The starting design is a nanobody modelled against a bacterial polymerase beta nucleotidyltransferase domain-containing protein. It lies across the target's helices, with CDR2 and CDR3 making most of the contacts and CDR1 and the framework adding others.

Target sequence: MNFGLTDMQLDEIIKIISQFDEIESALFFGSRAMNNHKEASDVDIALKGHRVSIDISNKVHSLLEETNLPFFFDVLNYNTLNNEELKYQIDRQGIQFYTNHN

Starting nanobody: QVQLQESGGGLVQSGGSLRLSCAASRNISSFVSMGWYRQAPGNQRELVASIIDSGLIDYVDSVKGRFTISRDIAENTVYLQMNSLNPEDTAVYYCKGITMERRILDHYWGKGTQVTVSS

A model of the two together, with the target as the first chain:
């Protein structure tokens, strides 16, 4: 099942993320992973990769917002998270949807 | 099997223009994404411009307004028009194509073409 997304919607997210070699994997977290449904963004994405910078996560966010996808997006850089509770949530409840193929 | 071949690189004075071409060995409409990357000496390879099959285009900020990515499906070719070149654009430019089938992504790289911008 595609996390409440159609196949085409998930594919478009994957296409955007795959443009950046720095991104080694991506996970959904937050409301779609935890049944949190009120005022959260519709789609919460964590990016993993030792070369993922704030510039890359901001660019991914901008591209996602430029699509016709009917969601709000949050995009976080996992490597630079300071919030240990959020990092633990992603580690325990995050659902990987993209990996850079080796 | 996919092959990508770049051409159009060379030496140009600051303020000049070049047009890079990337010829593909298979129908470019079958790629979910095509793009241009560059690598300067001592730096990591970076995305310069990309176009995905939905038509969404991205440029790195330093080339916005100066570079234009386009494709010609009939000629099976992706282009990068580079205007107002400056020495910081000096790099090897690589064409990249991405295919996706059942969420399996395959990445294809060209051999690269050198662009050198003299001051």
């Amino acid at each position: 099942m595609n996390f409440g997304l159609t196949d085409m919607q998930l594919d478009e997210i994957i296409k955007i993320i795959s443009q950046f070699d720095e991104i080694e994997s991506a996970l959904f977290f937050g409301s779609r992973a935890m049944n949190n449904h009120k005022e959260a963004s519709d789609v919460d994405i964590a990016l993993k990769g030792h070369r993922v910078s704030i510039d890359i996560s901001n660019k991914v966010h901008s591209l996602l917002e430029e699509t016709n996808l009917p969601f709000f997006f949050d995009v976080l850089n996992y490597n630079t998270l300071n919030n240990e509770e959020l990092k633990y949530q992603i580690d325990r409840q995050g659902i990987q949807f993209y990996t850079n193929h080796n | 099997q996919v092959q990508l071949q770049e051409s159009g690189g060379g030496l140009v004075q600051s303020g000049g223009s070049l047009r890079l071409s990337c010829a593909a060995s298979r129908n470019i409409s079958s790629f979910v994404s095509m793009g241009w990357y560059r690598q300067a000496p001592g730096n990591q390879r970076e995305l310069v411009a990309s176009i995905i099959d939905s038509g969404l285009i991205d440029y790195v900020d330093s080339v916005k307004g100066r570079f234009t990515i386009s494709r010609d499906i009939a000629e099976n070719t992706v282009y990068l028009q580079m205007n107002s070149l400056n020495p910081e654009d000096t790099a090897v430019y690589y064409c990249k194509g991405i295919t996706m089938e059942r969420r399996i992504l395959d990445h294809y790289w060209g051999k690269g073409t050198q662009v050198t911008v003299s001051s």

Residues are numbered sequentially along each chain, not by an antibody scheme. All structures and binding effects here are computed, and only experiments could confirm them. Each variant is built from, and compared with, the baseline: the best design so far.

Q: Met100, in the binder's CDR3, packs against target Asp11 and Lys15. What does Met100→Asn do?

A: It is predicted to diminish binding sharply, and no reliable pose emerges. Short, polar asparagine probably cannot replace methionine's long nonpolar contact with the helix.

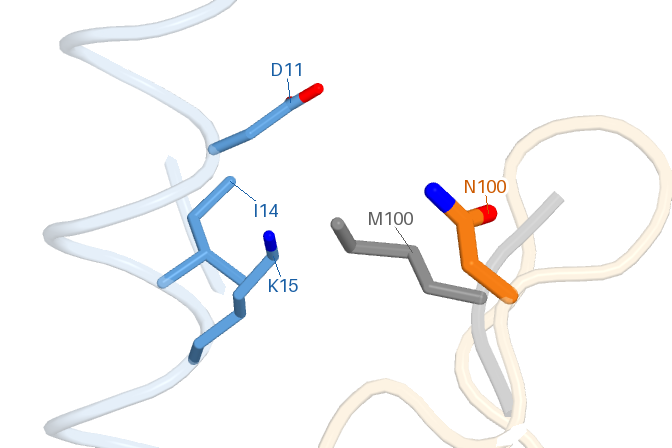
Met100→Asn overlaid on the baseline pose, with the old side chain gray, the new one orange, and target Asp11, Ile14 and Lys15 blue. Throughout, dashed lines are the polar contacts of just the one model drawn; some don't hold up in repeat predictions, and the text doesn't count them.

Q: Nearby, binder Ile98 rests on target Ser18. How does Ile98→Thr fare?

A: This variant is expected to be a much weaker binder, with no dependable placement. Threonine keeps the branched shape but is smaller and more polar, so nonpolar bulk seems to matter here.

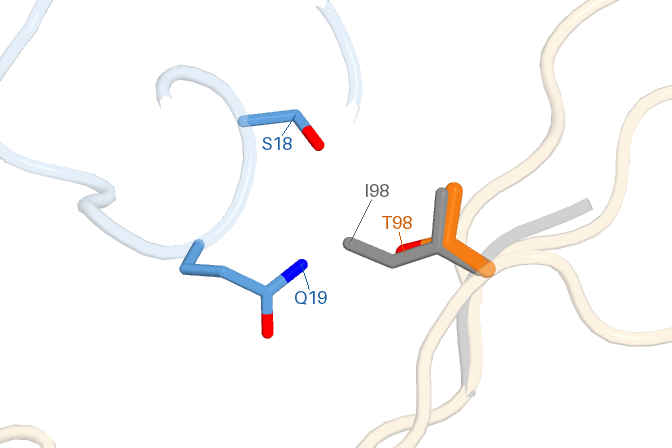
Ile98→Thr overlaid on the baseline pose, beside target Ser18 and Gln19.

Q: Binder Ser54 hydrogen-bonds to target Glu12, Leu56 packs on target Ile16 and Leu63, and Lys96 forms a salt bridge with target Asp21. What follows from combining Ser54→Thr, Leu56→Ile and Lys96→Thr?

A: The combination is predicted to boost binding and becomes the baseline. Thr54 only grazes target Glu12, Ile56 shifts to target Glu66 and Thr67, and Thr96 has no stable partner. Framework residues Tyr37 and Arg45 now engage target Asp21, while binder Gln44 loses its hydrogen bond to target Arg51. The reorganization around Asp21 may help, but no single substitution can be credited.

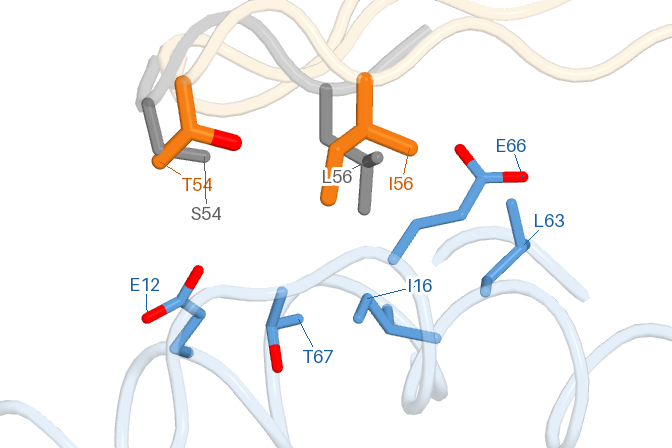
Leu56→Ile and Ser54→Thr with target Glu12, Ile16, Leu63, Glu66 and Thr67.

Q: With binder Thr54 just brushing target Glu12, what comes of the reversal Thr54→Ser?

A: Predicted binding is essentially unchanged, so threonine stays. Serine restores the hydrogen bond, but binder Asp53 now lies near the similarly charged Glu12, perhaps offsetting it.

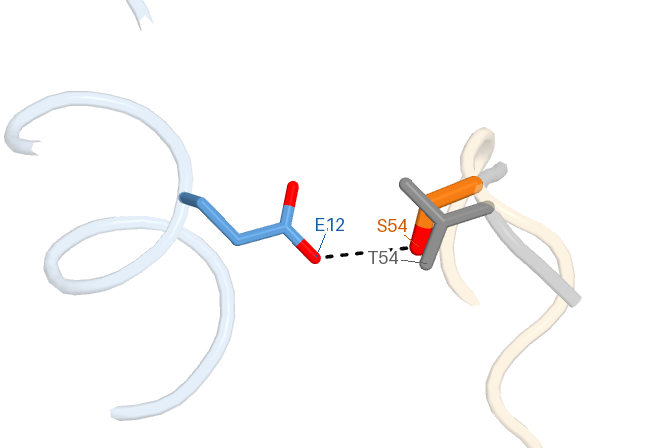
Thr54→Ser beside target Glu12.

Q: What if that same light contact is altered by Thr54→Ile?

A: Binding is expected to hold steady, and the baseline stands. Isoleucine packs on target Glu12, suggesting that this position accepts either polar or nonpolar contact.

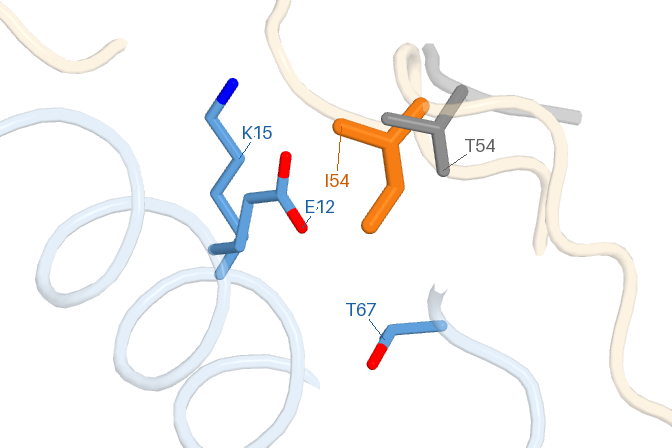
Thr54→Ile with target Glu12, Lys15 and Thr67.

Q: In CDR3, Leu105 packs against target Ile14, Ser18 and Tyr98. How does Leu105→Arg compare?

A: A far weaker binder is expected, and its position on the target is uncertain. A long, charged side chain probably suits this largely nonpolar patch poorly.

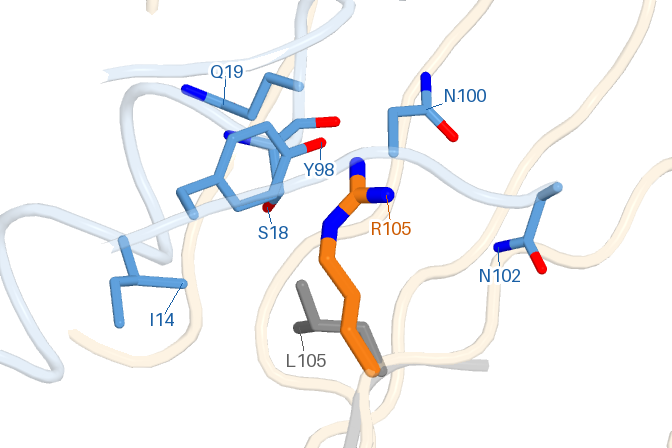
Leu105→Arg overlaid on the baseline pose, near target Ile14, Ser18 and Tyr98.

Q: Binder Met100 still lies on target Asp11 and Lys15. What is the effect of Met100→His?

A: Histidine is predicted to diminish binding greatly, leaving no trustworthy pose. Its rigid, polar ring may be unable to follow the helix surface as methionine does.

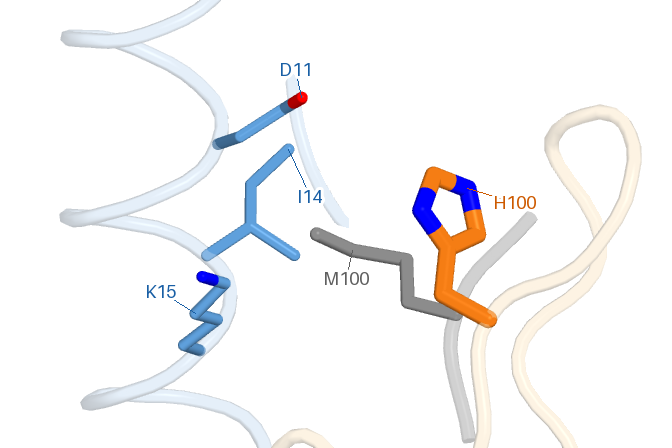
Met100→His overlaid on the baseline pose, near target Asp11, Ile14 and Lys15.

Q: Asp53, in CDR2, packs on target Lys15 and forms a salt bridge with it. What happens with Asp53→Glu?

A: Although the charge is preserved, the variant is expected to be a much weaker binder and cannot be placed reliably. The extra methylene may misalign the carboxylate or crowd the loop.

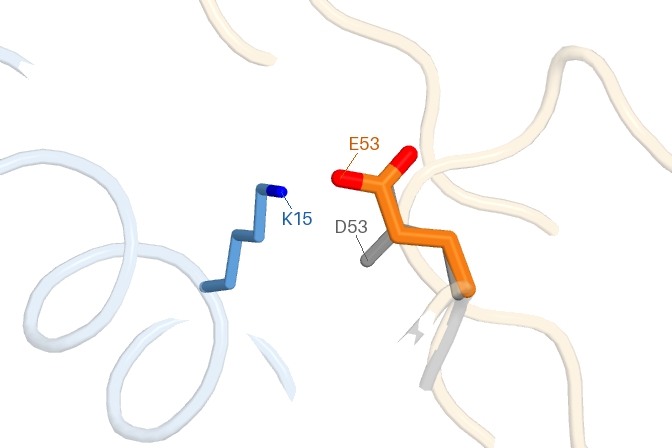
Asp53→Glu overlaid on the baseline pose, beside target Lys15.

Q: Where binder Met100 meets target Asp11 and Lys15, how does Met100→Tyr do?

A: This substitution is predicted to diminish binding severely, with no convincing pose. Small and large replacements have both fared poorly, which suggests that methionine's slim, flexible, nonpolar chain matters more than size alone.

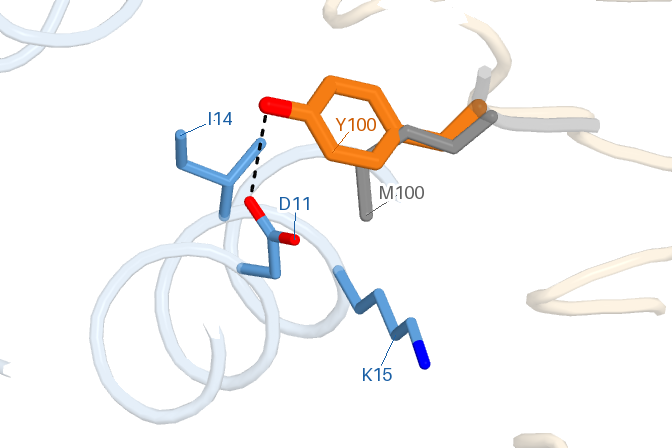
Met100→Tyr with target Asp11, Ile14 and Lys15.

Q: Binder Leu105 touches target Ile14, Ser18 and Tyr98. What does Leu105→Ile bring?

A: The variant is expected to be a stronger binder and takes over as the baseline. Ile105 packs mainly on target Ile14, while binder Ile98 gains contact with target Gln19 and Met100 with target Ile14. Moving the branch point may let CDR3 settle more closely against the helix.

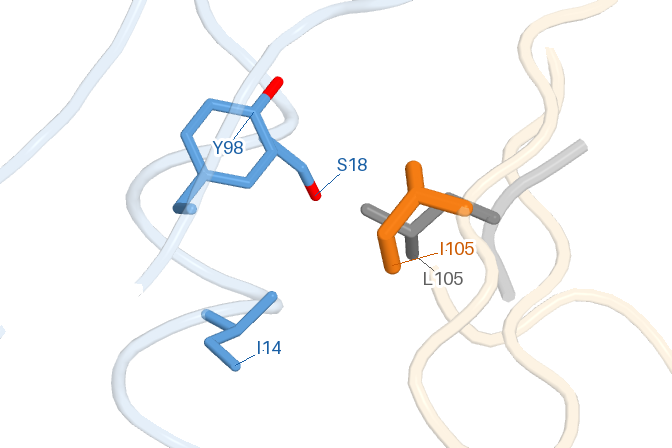
Leu105→Ile with target Ile14, Ser18 and Tyr98.

Q: Binder Thr54 skims target Glu12, and Asp58 packs on target Lys59 and Leu63, pairing with the lysine's charge. Binder Arg103 forms salt bridges with target Asp7 and Asp11, hydrogen-bonds to Asp7's backbone and packs on target Leu10. What do Thr54→Leu, Asp58→His and Arg103→Phe do together?

A: They are predicted to diminish binding drastically, and the pose is unresolved. Losing arginine's charge pairs is a plausible cause, but the three effects cannot be separated.

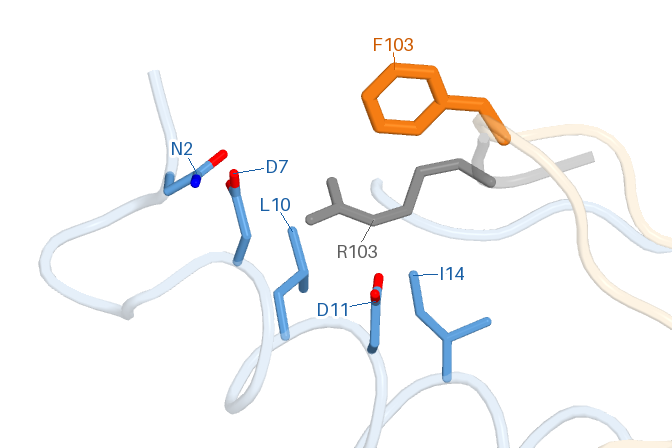
Arg103→Phe overlaid on the baseline pose, near target Asp7, Leu10 and Asp11.

Q: Binder Ile56 rests on target Glu66 and Thr67. What about the reversal Ile56→Leu?

A: Expected binding is about the same, and isoleucine is retained. Leucine reaches target Ile16, Leu63 and Glu66, an apparently equivalent fit. Since reversing either 54 or 56 changes little, Lys96→Thr may explain the earlier gain, though it has not been tested alone.

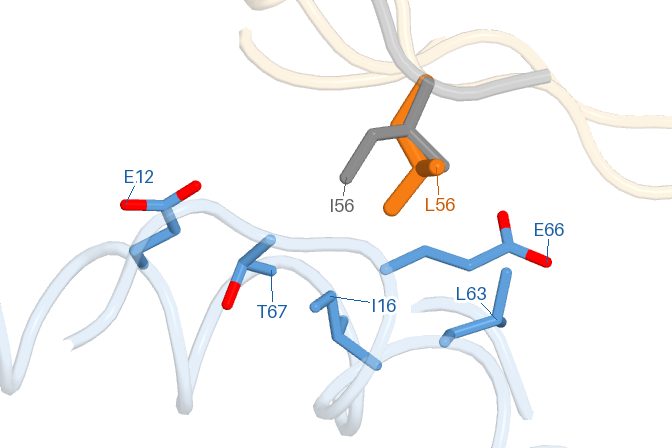
Ile56→Leu with target Ile16, Leu63, Glu66 and Thr67.

Q: Binder Arg103 bridges target Asp7 and Asp11 and leans on target Leu10. How does Arg103→Trp fare?

A: It is expected to be a far weaker binder, lacking a credible pose. Tryptophan offers packing surface but no positive charge, which this acidic end of the helix appears to need.

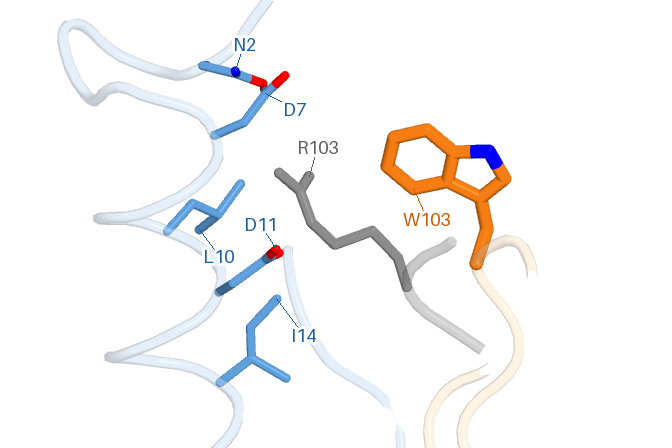
Arg103→Trp overlaid on the baseline pose, near target Asp7, Leu10 and Asp11.

Q: Asp58, in CDR2, has a salt bridge to target Lys59 and packs on it and target Leu63. What results from Asp58→Phe?

A: Phenylalanine is predicted to boost binding and joins the baseline. Its ring packs on target Phe20, Lys59 and Leu63, and binder Thr54 now hydrogen-bonds to target Glu12. Covering this nonpolar patch seems to outweigh losing the salt bridge, along with the links from binder Tyr59 and Asp61 to target Lys59.

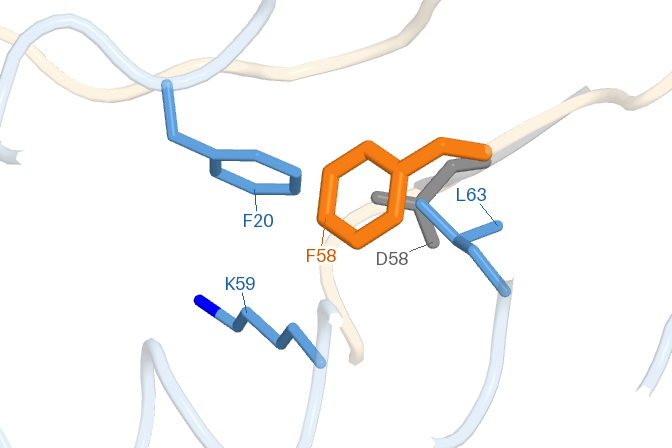
Asp58→Phe with target Phe20, Lys59 and Leu63.

Q: Binder Met100 now packs on target Asp11, Ile14 and Lys15. What does Met100→His do in this setting?

A: Again it is predicted to diminish binding sharply, though this time a pose emerges. Histidine touches target Asp11 and Ile14 but misses Lys15. Binder Thr54 loses target Glu12, and binder Arg103 loses its hydrogen bond to the backbone of target Asp7. A poor fit here seems to unsettle contacts along the helix.

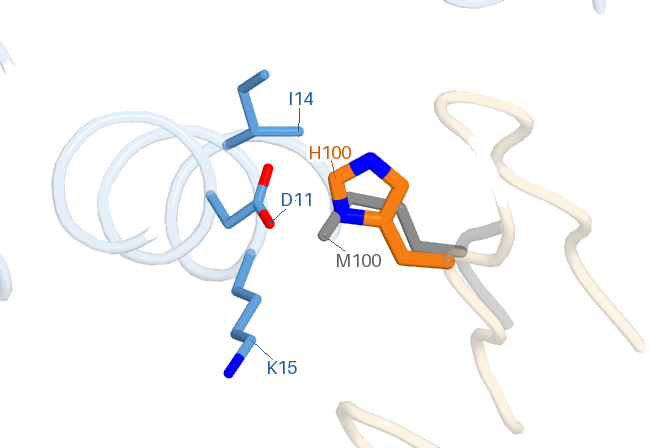
Met100→His with target Asp11, Ile14 and Lys15.

Q: Binder Thr54 hydrogen-bonds to target Glu12, Ile57 lightly touches target Leu63 and Glu66, and Ile105 packs on target Ile14 and Tyr98. What is the joint effect of Thr54→Gly, Ile57→Thr and Ile105→Leu?

A: A much weaker binder is expected, with no reliable placement. The set undoes the favorable substitution at 105 and may loosen CDR2, but each part's share is unknown.

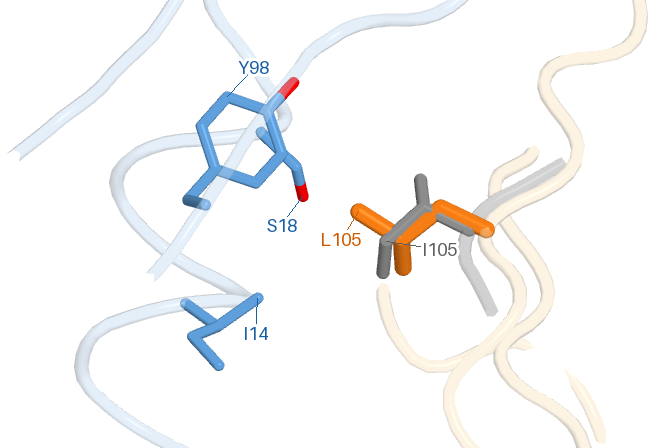
Ile105→Leu overlaid on the baseline pose, near target Ile14, Ser18 and Tyr98.

Q: Binder Ser50 hydrogen-bonds to target Gln19. How does Ser50→Asp compare?

A: Aspartate is predicted to diminish binding. It touches Gln19 without the hydrogen bond, and binder Ser33 and Ile98 lose their contacts with that residue. A larger, charged group probably disturbs the snug arrangement around the glutamine.

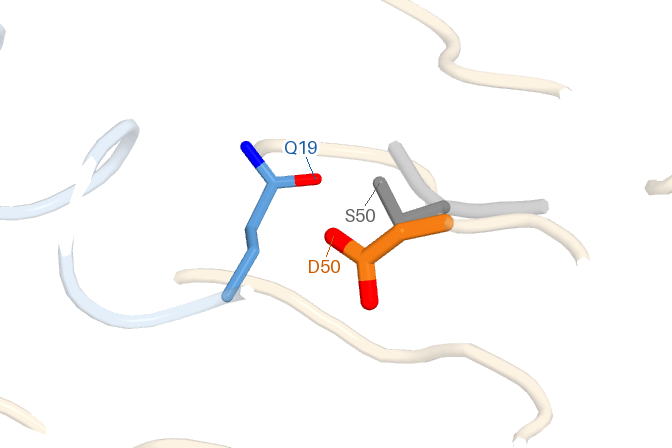
Ser50→Asp beside target Gln19.

Q: Binder Phe58 covers target Phe20, Lys59 and Leu63. What happens with Phe58→Leu?

A: The variant is expected to be a far weaker binder. Leucine contacts target Gln19 and Leu63 but not Phe20 or Lys59, and binder Thr54 loses its hydrogen bond to target Glu12. Nonpolar character alone seems insufficient without the ring's breadth and reach.

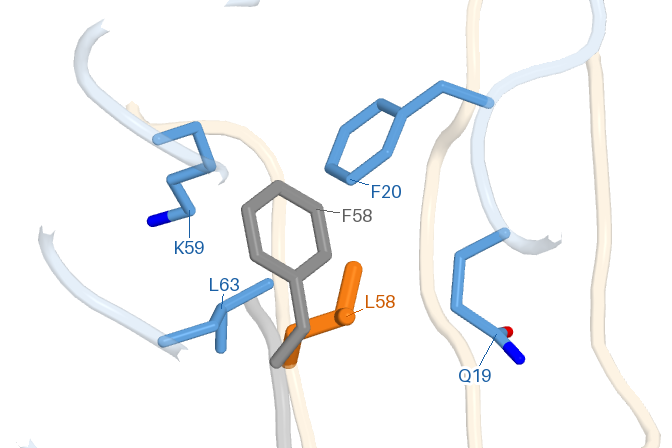
Phe58→Leu with target Gln19, Phe20, Lys59 and Leu63.

Q: Binder Ile56 packs on target Glu66 and Thr67. What does Ile56→Val do?

A: Predicted binding barely moves, so the baseline is kept. Valine retains only the Thr67 contact, and binder His107 loses a hydrogen bond to target Asn102. Position 56 appears to tolerate several aliphatic shapes.

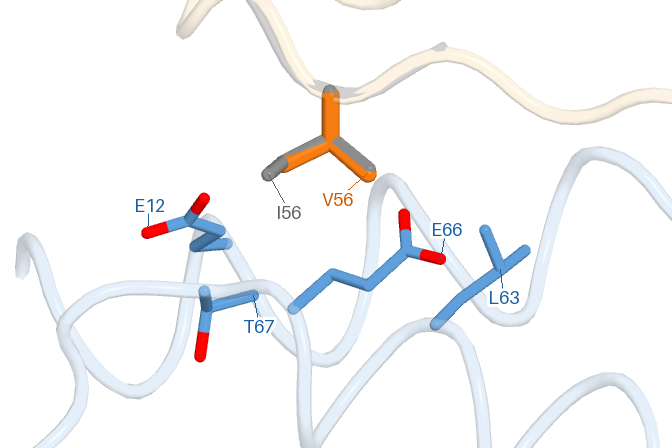
Ile56→Val with target Leu63, Glu66 and Thr67.

The best design overall carries Ser54→Thr, Leu56→Ile, Asp58→Phe, Lys96→Thr and Leu105→Ile. It is expected to be a much stronger binder than the starting nanobody, and its interface is modelled with confidence.

Final nanobody: QVQLQESGGGLVQSGGSLRLSCAASRNISSFVSMGWYRQAPGNQRELVASIIDTGIIFYVDSVKGRFTISRDIAENTVYLQMNSLNPEDTAVYYCTGITMERRIIDHYWGKGTQVTVSS

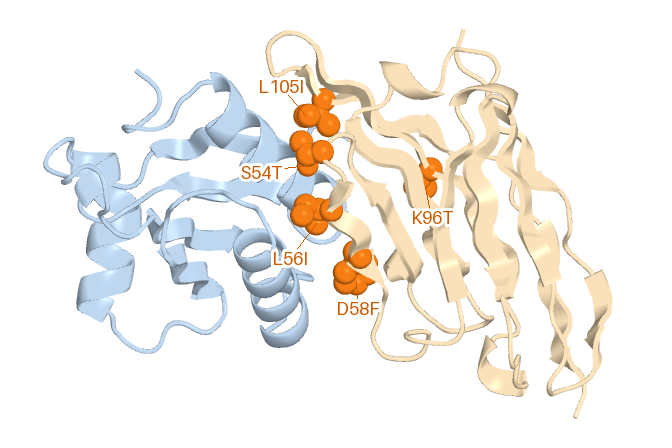
The final complex, with the target pale blue, the binder pale orange and the side chains that differ from the start as orange spheres.

The predictions favor a binder that follows the target helix from Asp7 to Gln19 with closely matched side chains. On the binder, that means arginine at 103 for target Asp7 and Asp11, flexible methionine at 100 over target Asp11, Ile14 and Lys15, and short aspartate at 53 for target Lys15. Isoleucines at 98 and 105 supply nonpolar packing, while small, neutral serines at 33 and 50 hydrogen-bond to target Gln19.

Beside that helix, the predictions favor phenylalanine at binder position 58, spanning target Phe20, Lys59 and Leu63, with framework Tyr37 and Arg45 engaging target Asp21. There is more freedom at binder position 54, which accepts serine, threonine or isoleucine, and at 56, which accepts leucine, isoleucine or valine. They argue against charge at binder positions 50 and 105, polar or ring-bearing replacements at 100, a smaller polar residue at 98, a longer acid at 53, an aromatic in place of Arg103, and trimming Phe58 to leucine.